The target is a CDC48 N-terminal subdomain-containing protein from Thermoprotei, possibly just one domain of it.

Target sequence: MSEERSEEELPKLSIKDMLKVVPPPHLLKEGKSKKILEKRVKITYSDDIKEGHILIHPRLAEMLNIKDQLEISVKGRKRIFKAVLNDQIPEEEIRGNSQELIRYGIANNSIVVVRKHE

Starting binder, 67 residues: GIEDWELNLYEDDDGVYMDFYLYRKDDSGDYEYEYYRFPAPEEALNLSDDELEEFGLLLAEYIEANQ

Co-folded model of the target and the binder:
Amino acid sequence: MSEERSEEELPKLSIKDMLKVVPPPHLLKEGKSKKILEKRVKITYSDDIKEGHILIHPRLAEMLNIKDQLEISVKGRKRIFKAVLNDQIPEEEIRGNSQELIRYGIANNSIVVVRKHE
Amino acid sequence: GIEDWELNLYEDDDGVYMDFYLYRKDDSGDYEYEYYRFPAPEEALNLSDDELEEFGLLLAEYIEANQ
């Protein structure tokens, strides 16, 4: 028999719940203004790169100041990958492991945001 | 005012977080941003893409109202 317990209503995201996640006003003063380096690029599937890694052209990496790790953001999710330089792919395209990207819900030939991972 | 925003849900070994970017133009007309990262409830992992978009709008409004 599974554990029996009284089930309260499941929490819902509301204005009150939003306030619990947002820092208090005095902490908001510590938000930073910076120029950012990001680019929307096409991502394609590849079977020749292992999970946790993304192929990126050296010129794109230089443009974005990416040396070791990059972030991919799409549909409100951020994922971190090791950058692997490859000058044989188009300059404005990145490539990732097919099974990993499928698992993340990232469609082949879709547009994602790429940034340096700090 | 706010020119744009981006909300990213992020999970690591420590828990669930939200990364939130507010984009503004500086006096020269170049984009700059305010960056926020703070803990989120675990239930946020179950939000749909549309729900995350709506949540981001609420966050942007909240932060703007407190500036």
């Amino acid at each position: 028999m599974s554990e029996e317990r009284s089930e309260e209503e499941l929490p819902k995201l509301s204005i009150k719940d939003m306030l619990k996640v947002v820092p208090p006003p005095h902490l908001l003063k510590e938000g930073k203004s910076k120029k950012i380096l990001e680019k929307r690029v096409k991502i394609t599937y590849s079977d020749d790169i292992k999970e946790g890694h993304i192929l990126i052209h050296p010129r794109l990496a230089e443009m974005l100041n990416i040396k070791d790790q990059l972030e991919i953001s799409v549909k409100g999710r951020k994922r971190i990958f090791k950058a692997v330089l490859n000058d044989q792919i188009p300059e404005e395209e990145i490539r990732g492991n097919s099974q990993e990207l499928i698992r993340y819900g990232i469609a082949n030939n879709s547009i994602v945001v790429v940034r340096k991972h700090e | 005012g706010i020119e744009d925003w981006e909300l990213n849900l992020y999970e690591d070994d420590d828990g669930v977080y939200m990364d939130f970017y507010l984009y503004r133009k500086d006096d020269s007309g170049d984009y700059e941003y305010e960056y926020y990262r703070f803990p989120a409830p675990e239930e946020a992992l179950n939000l749909s893409d549309d729900e995350l978009e709506e949540f981001g709008l609420l966050l942007a409004e909240y932060i703007e109202a407190n500036q």

The site on the target combines a hydrophobic stretch around Met18, Val22 and Leu28, a lysine-rich loop from Lys29 to Lys35, and a strand region around Ser73, Lys78 and Arg115. All structures and binding outcomes here are computed, and none is measured. Each design is compared with the working design, the best so far.

## Design 1: position 6

The replacement is p.Glu6Met, in the binder's first strand. Glu6 forms a salt bridge with target Arg115 but lies near the like-charged target Glu38.

Bearing p.Glu6Met, the binder is predicted to bind much more strongly, and this becomes the working design. Met6 rests against target Val113. Removing repulsion and adding a hydrophobic contact probably outweigh the lost salt bridge.

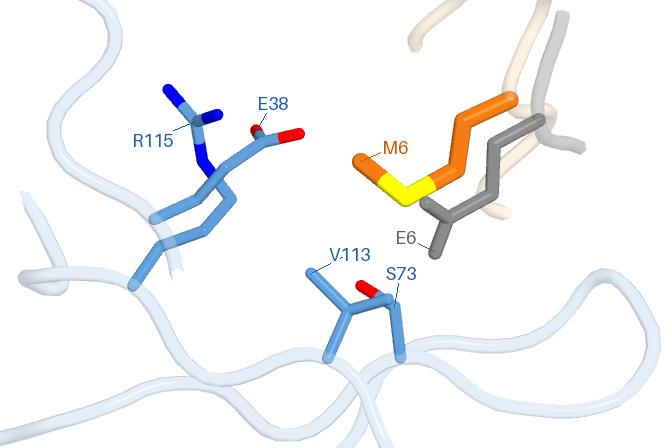
Position 6 with target Glu38, Val113 and Arg115, showing the old Glu in gray, the new Met in orange and the target in blue. Dashes in these pictures mark polar contacts in a single prediction; only those that persist from model to model count as bonds in the text.

## Design 2: positions 9, 21 and 62

This design combines p.Leu9Val, p.Tyr21Phe and p.Tyr62His. Leu9 pairs its backbone with target Gly76 and Lys78, and Tyr21 hydrogen-bonds to target Arg115. Tyr62 lies against target Leu19, Val22 and Pro25 and hydrogen-bonds to the Pro23 backbone.

For this variant, predicted binding is far worse, with no reliable placement on the target. Phe lacks the hydroxyl and His offers less hydrophobic surface, so either could contribute.

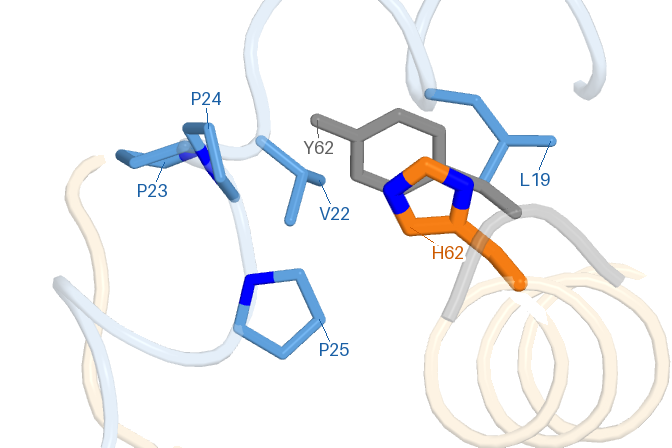
p.Tyr62His beside target Leu19, Val22, Pro23 and Pro25.

## Design 3: positions 32, 36, 47 and 52

The replacements are p.Glu32Thr, p.Tyr36Leu, p.Leu47Ala and p.Leu52His. Glu32 forms salt bridges with target Lys32 and Lys34, while Tyr36 touches target Leu28 and Lys29. Leu47 meets target Ile15, Met18 and Arg77, and Leu52 meets target Gly76 and Arg77.

Incorporating them is expected to reduce affinity sharply, and the binding mode becomes uncertain. Shrinking Tyr36 and Leu47 may leave gaps against hydrophobic target residues.

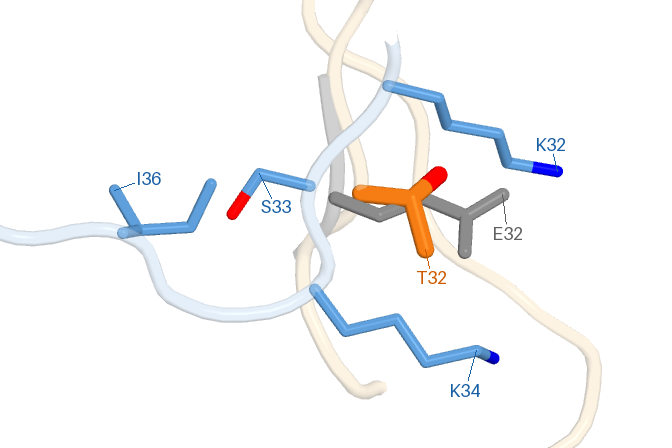
p.Glu32Thr near target Lys32 and Lys34, with the variant laid onto the earlier design's pose.

## Design 4: position 6

Here p.Met6Asp replaces the side chain touching target Val113.

Edited this way, the binder is predicted to bind less strongly. Asp6 hydrogen-bonds to target Ser73 and forms a salt bridge with Arg115, but leaves Val113. Both acids trail Met despite their salt bridges, suggesting that this spot prefers an uncharged, hydrophobic side chain.

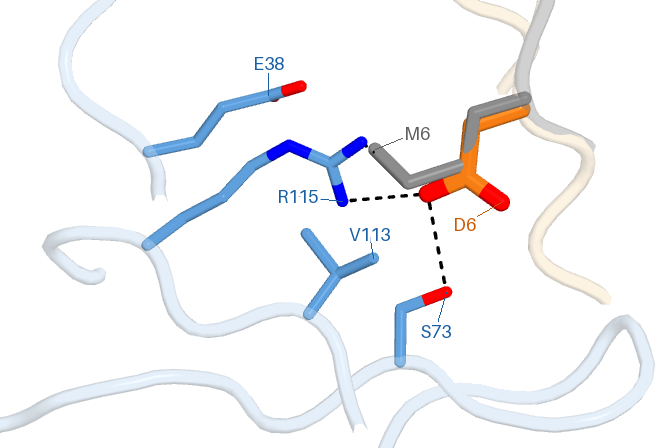
p.Met6Asp among target Glu38, Ser73, Val113 and Arg115.

## Design 5: positions 6, 7 and 8

This design makes p.Met6Asp, p.Leu7Tyr and p.Asn8Glu. Met6 touches target Val113, Leu7 grazes target Gly76 and Arg77, and Asn8 hydrogen-bonds to target Ser73 and leans on Lys78.

With these replacements, modelled binding is much weaker, and no dependable complex emerges. Asp6 is already unfavorable alone, and the larger residues at 7 and 8 may crowd the strand pairing.

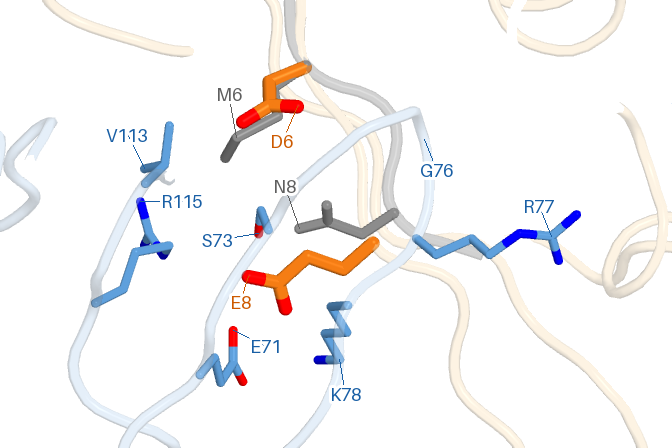
p.Asn8Glu and p.Met6Asp near target Ser73, Lys78, Val113 and Arg115, laid onto the earlier design's pose.

## Design 6: positions 8, 34 and 35

The replacements are p.Asn8Asp, p.Glu34Asp and p.Tyr35Lys. Asn8 contacts target Ser73 and Lys78, and Glu34 forms a salt bridge with target Lys29. Tyr35 pairs its backbone with target Glu30 and Gly31 and lies against Glu30.

The predicted interface binds better, and all three carry into the working design. Asp8 keeps Asn's contacts and adds a salt bridge to target Arg115, despite nearby Glu71. Asp34 retains its bridge and Lys35 the backbone pairing. Adding charge at 8 without adding bulk plausibly helps, though its share is not isolated.

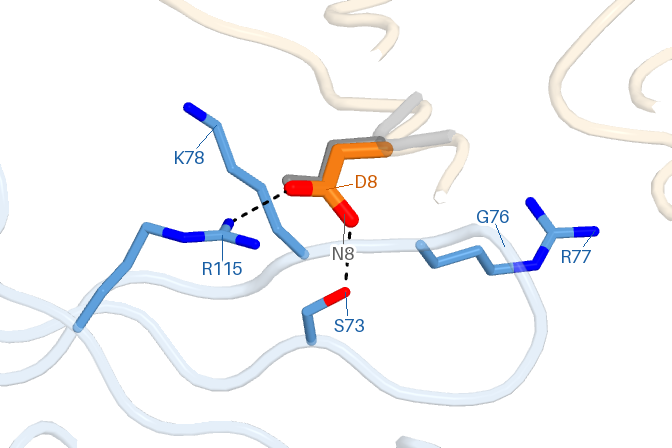
p.Asn8Asp with target Ser73, Lys78 and Arg115.

## Design 7: position 44

The replacement p.Ala44Met is in the binder's first helix, where Ala44 touches target Met18.

Incorporating it leaves predicted affinity about the same, so Ala stays. Met44 also touches target Met18, while neighboring contacts come and go. The extra length apparently offers little.

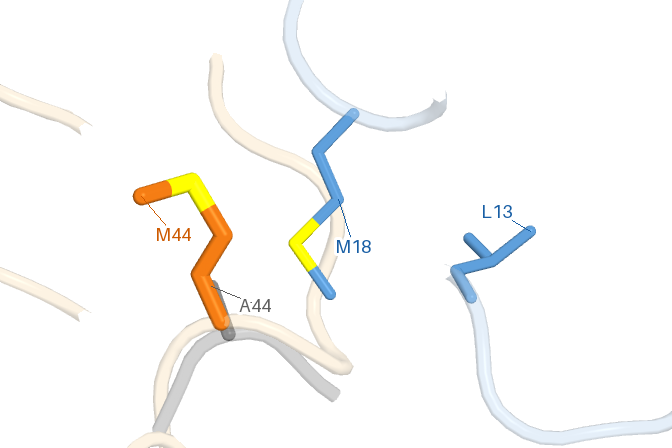
p.Ala44Met beside target Leu13 and Met18.

## Design 8: positions 8, 21, 23 and 32

This design combines p.Asp8Ile, p.Tyr21Asp, p.Tyr23Leu and p.Glu32Ala. On the target, Asp8 engages Ser73, Lys78 and Arg115, Tyr21 rests against Arg115, Tyr23 hydrogen-bonds to Glu38, and Glu32 bridges to Lys32 and Lys34.

So edited, the binder is expected to bind far less strongly, and it has no convincing docked position. Ile8 and Leu23 cannot make side-chain hydrogen bonds, which may account for part of the loss.

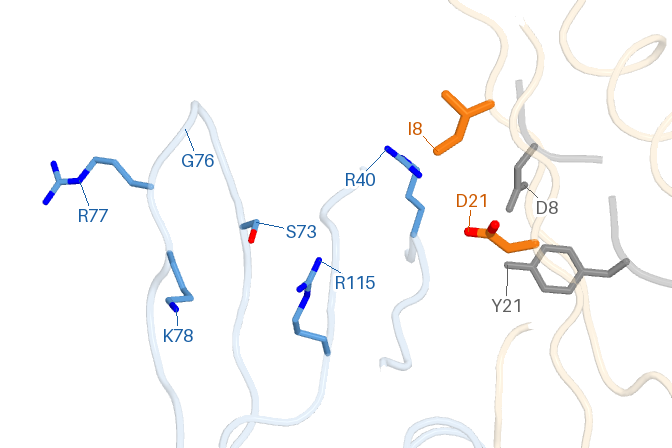
p.Asp8Ile and p.Tyr21Asp near target Ser73, Lys78 and Arg115.

## Design 9: positions 23, 55 and 66

The replacements are p.Tyr23Arg, p.Phe55Met and p.Asn66Ser. Tyr23 hydrogen-bonds to target Glu38. In the second helix, Phe55 covers target Ile15, Met18 and Leu19, and Asn66 touches target Pro25.

Bearing these, the binder is predicted to bind much more weakly. Met55 and Ser66 keep the same partners, but Arg23 makes no lasting contact. Binder Met6 and Tyr21 also lose target Val113 and Arg115, respectively, so the Tyr23 ring may help organize this region.

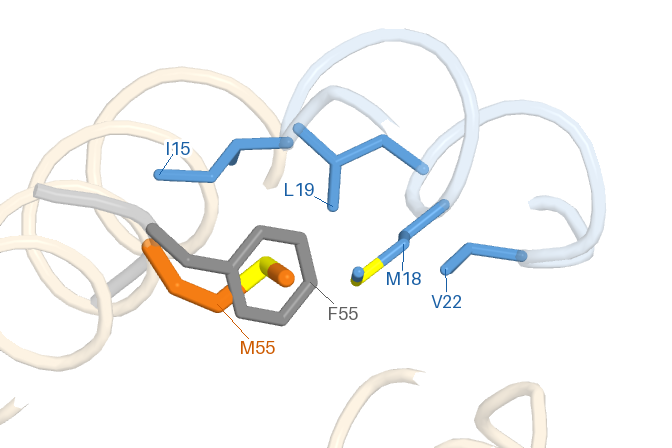
p.Phe55Met against target Ile15, Met18 and Leu19.

## Design 10: positions 7, 34, 35 and 44

Here the replacements are p.Leu7Ala, p.Asp34Glu, p.Lys35Tyr and p.Ala44Leu. Leu7 skims target Ser73, Gly76 and Arg77, and Asp34 bridges to target Lys29. Lys35 pairs its backbone with target Glu30 and Gly31, and Ala44 touches target Met18.

For this variant, computed binding is far worse, without a trustworthy complex. The contacts do not explain why. Glu34 and Tyr35 are tolerated in earlier designs, so suspicion falls on Ala7, Leu44 or the combination.

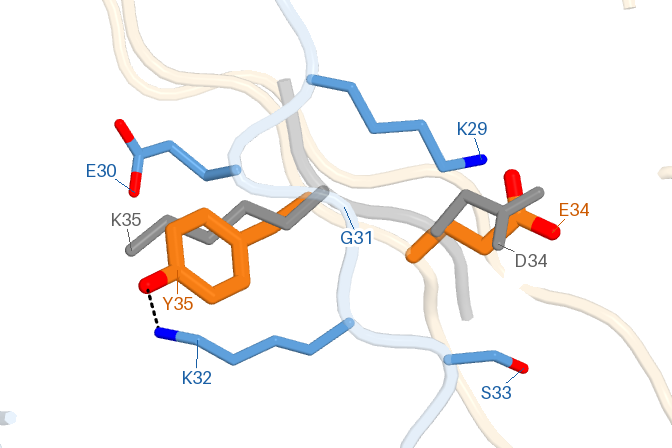
p.Lys35Tyr and p.Asp34Glu along target Lys29, Glu30 and Gly31.

## Design 11: positions 7, 9 and 36

This design makes p.Leu7Val, p.Leu9Ile and p.Tyr36Lys. Leu7 lightly brushes the target around Gly76. Leu9 pairs with the backbone of target Gly76 and Lys78 and touches Arg77, while Tyr36 spans target Pro25, Leu28 and Lys29.

Incorporating these is predicted to reduce affinity. Val7 remains marginal, and Ile9 keeps the pairing but loses target Arg77. Lys36 keeps target Leu28 and trades Pro25 and Lys29 for Glu30. A flexible chain probably covers this surface less well than a ring.

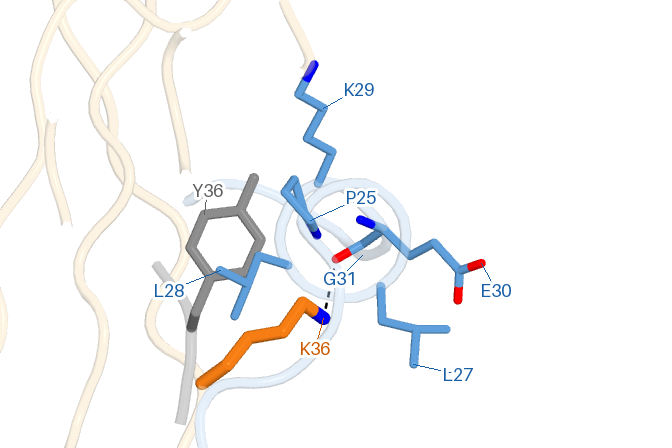
p.Tyr36Lys near target Pro25, Leu28, Lys29 and Glu30.

## Design 12: positions 9, 35 and 54

The replacements are p.Leu9Glu, p.Lys35Arg and p.Glu54Arg. Leu9 pairs with target Gly76 and Lys78 and touches Arg77, Lys35 pairs with target Glu30 and Gly31, and Glu54 touches target Ile15.

Edited like this, the binder is expected to bind far less strongly, and its placement is unresolved. Charge at 9 may disturb the strand pairing, although either arginine could also matter.

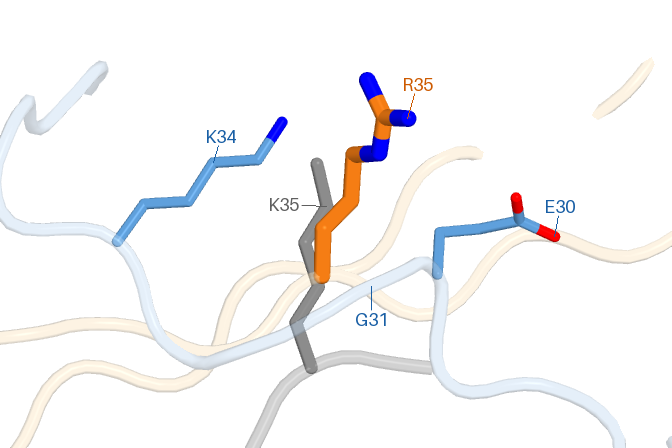
p.Lys35Arg beside target Glu30, Gly31 and Lys34.

## Design 13: positions 30, 32, 38 and 57

This design combines p.Asp30Glu, p.Glu32Val, p.Phe38Leu and p.Leu57Lys. Asp30 and Leu57 have no consistent target partner. Glu32 bridges to target Lys32 and Lys34, and Phe38 touches target Leu28.

With these replacements, predicted binding is stronger, and all four join the working design. Val32 lies against target Ser33 and Lys34, and Leu38 reaches both Val22 and Leu28, while Glu30 and Lys57 stay out of contact. Binder Tyr33 shifts its backbone pairing from target Ser33 to Lys34. Strand-favoring Val and a better-fitting Leu are plausible contributors, though neither is tested alone.

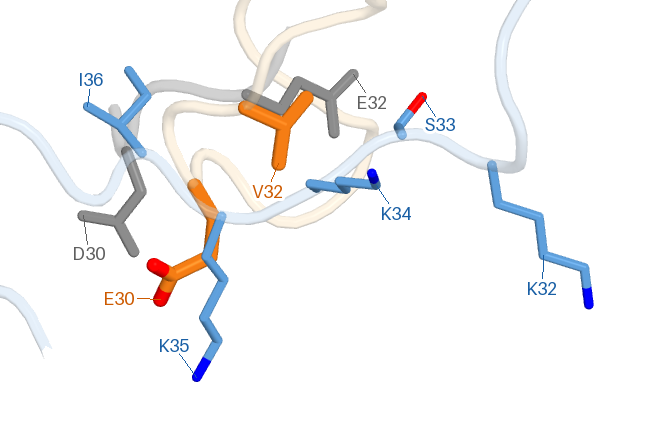
p.Glu32Val and p.Asp30Glu near target Lys32, Ser33 and Lys34.

## Design 14: positions 8, 32, 37 and 38

The replacements are p.Asp8Asn, p.Val32Glu, p.Arg37Lys and p.Leu38Phe. Asp8 bridges to target Arg115 and Arg37 to target Glu30. Val32 touches target Ser33 and Lys34, and Leu38 touches target Val22 and Leu28.

The modelled interface binds worse. Asn8 and Lys37 lack those salt bridges, and Phe38 misses target Val22. Glu32 regains its lysine partners, but binder Tyr33 slips back to its earlier pairing. This fits the interpretations of designs 6 and 13 without singling out a cause.

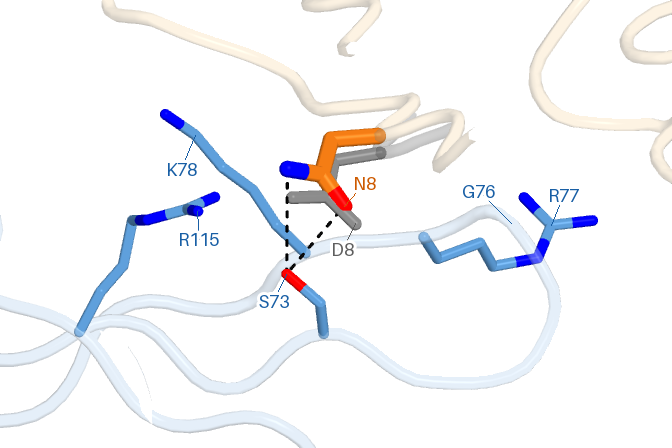
p.Asp8Asn with target Ser73, Lys78 and Arg115.

## Design 15: positions 9, 21 and 45

Here the replacements are p.Leu9Trp, p.Tyr21Asn and p.Leu45Glu. Leu9 sits along target Gly76 to Lys78, Tyr21 rests against target Arg115, and the Leu45 backbone hydrogen-bonds to target Arg77.

Incorporating them is expected to reduce affinity greatly, leaving no credible binding mode. Trp may be too bulky for the paired strand, and Asn too small to cover target Arg115.

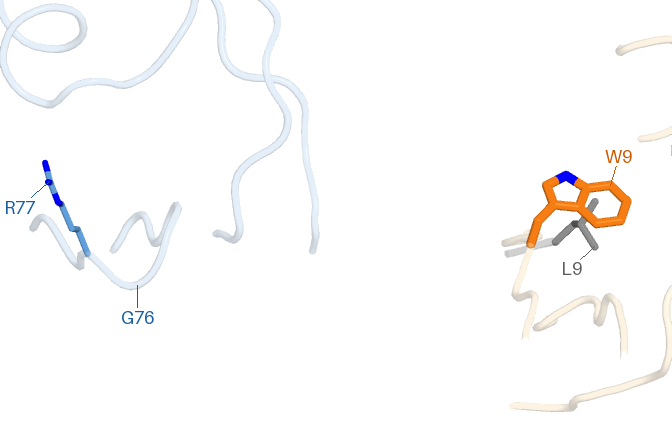
p.Leu9Trp beside target Gly76 and Arg77.

## Design 16: positions 31, 47 and 51

This design makes p.Tyr31Met, p.Leu47Ile and p.Glu51Asp. Tyr31 grazes target Lys35 and Ile36, and Glu51 grazes target Ile15. Leu47 nestles against target Leu13, Ile15 and Met18, with a backbone hydrogen bond to Arg77.

So edited, the binder is predicted to bind far less strongly. Met31 touches target Ile36 and Asp51 touches Ile15, but Ile47 keeps only the backbone bond. Leucine's shape probably matters here, consistent with the Ala47 in design 3.

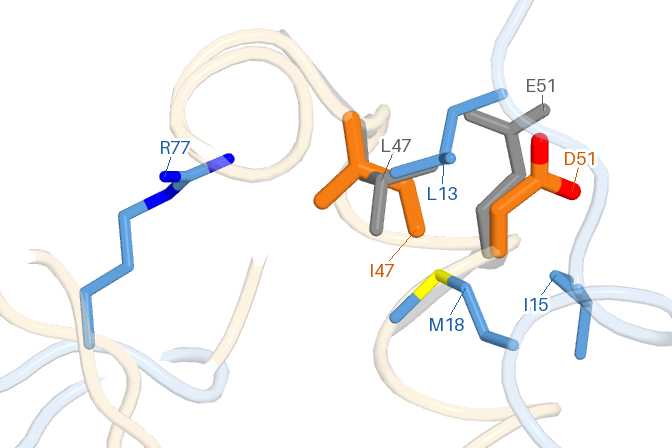
p.Leu47Ile and p.Glu51Asp near target Leu13, Ile15, Met18 and Arg77.

## What the target wants

The best overall is design 13, which also carries the replacements from designs 1 and 6. Its modelled interface is confident, and its predicted binding is far better than the starting binder's.

Final sequence: GIEDWMLDLYEDDDGVYMDFYLYRKDDSGEYVYDKYRLPAPEEALNLSDDELEEFGKLLAEYIEANQ

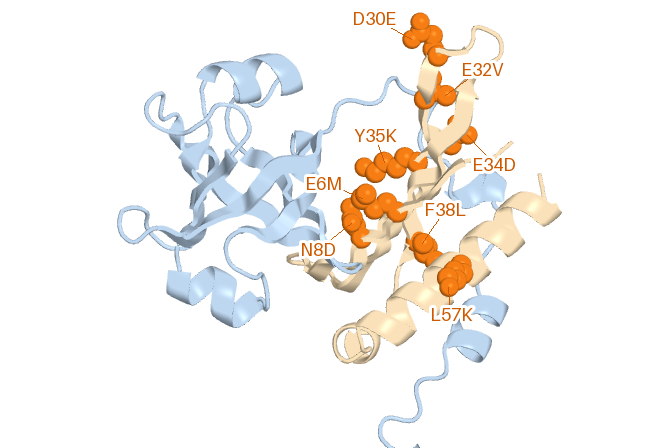
The final complex, with the target in pale blue, the binder in pale orange and side chains that differ from the start as orange spheres.

The predictions favor a binder that pairs backbones with the target at both ends of its sheet, through Leu9 on one side and Tyr33, Lys35 and Arg37 on the other. The clearest preference is hydrophobic Met over an acid at binder position 6, facing target Val113.

Evidence elsewhere comes mostly from grouped replacements. It favors a short acid at binder position 8 for target Ser73 and Arg115, tyrosines at 21 and 23 for Arg115 and Glu38, and Val at 32 beside Lys34. The target's hydrophobic stretch appears best covered by binder Leu38 and Leu47, along with the rings of Tyr36, Phe55 and Tyr62.

The predictions argue against swapping out binder Leu9 or Leu47, even for similar residues, against removing those rings, and against choosing a side chain only because it can form a salt bridge.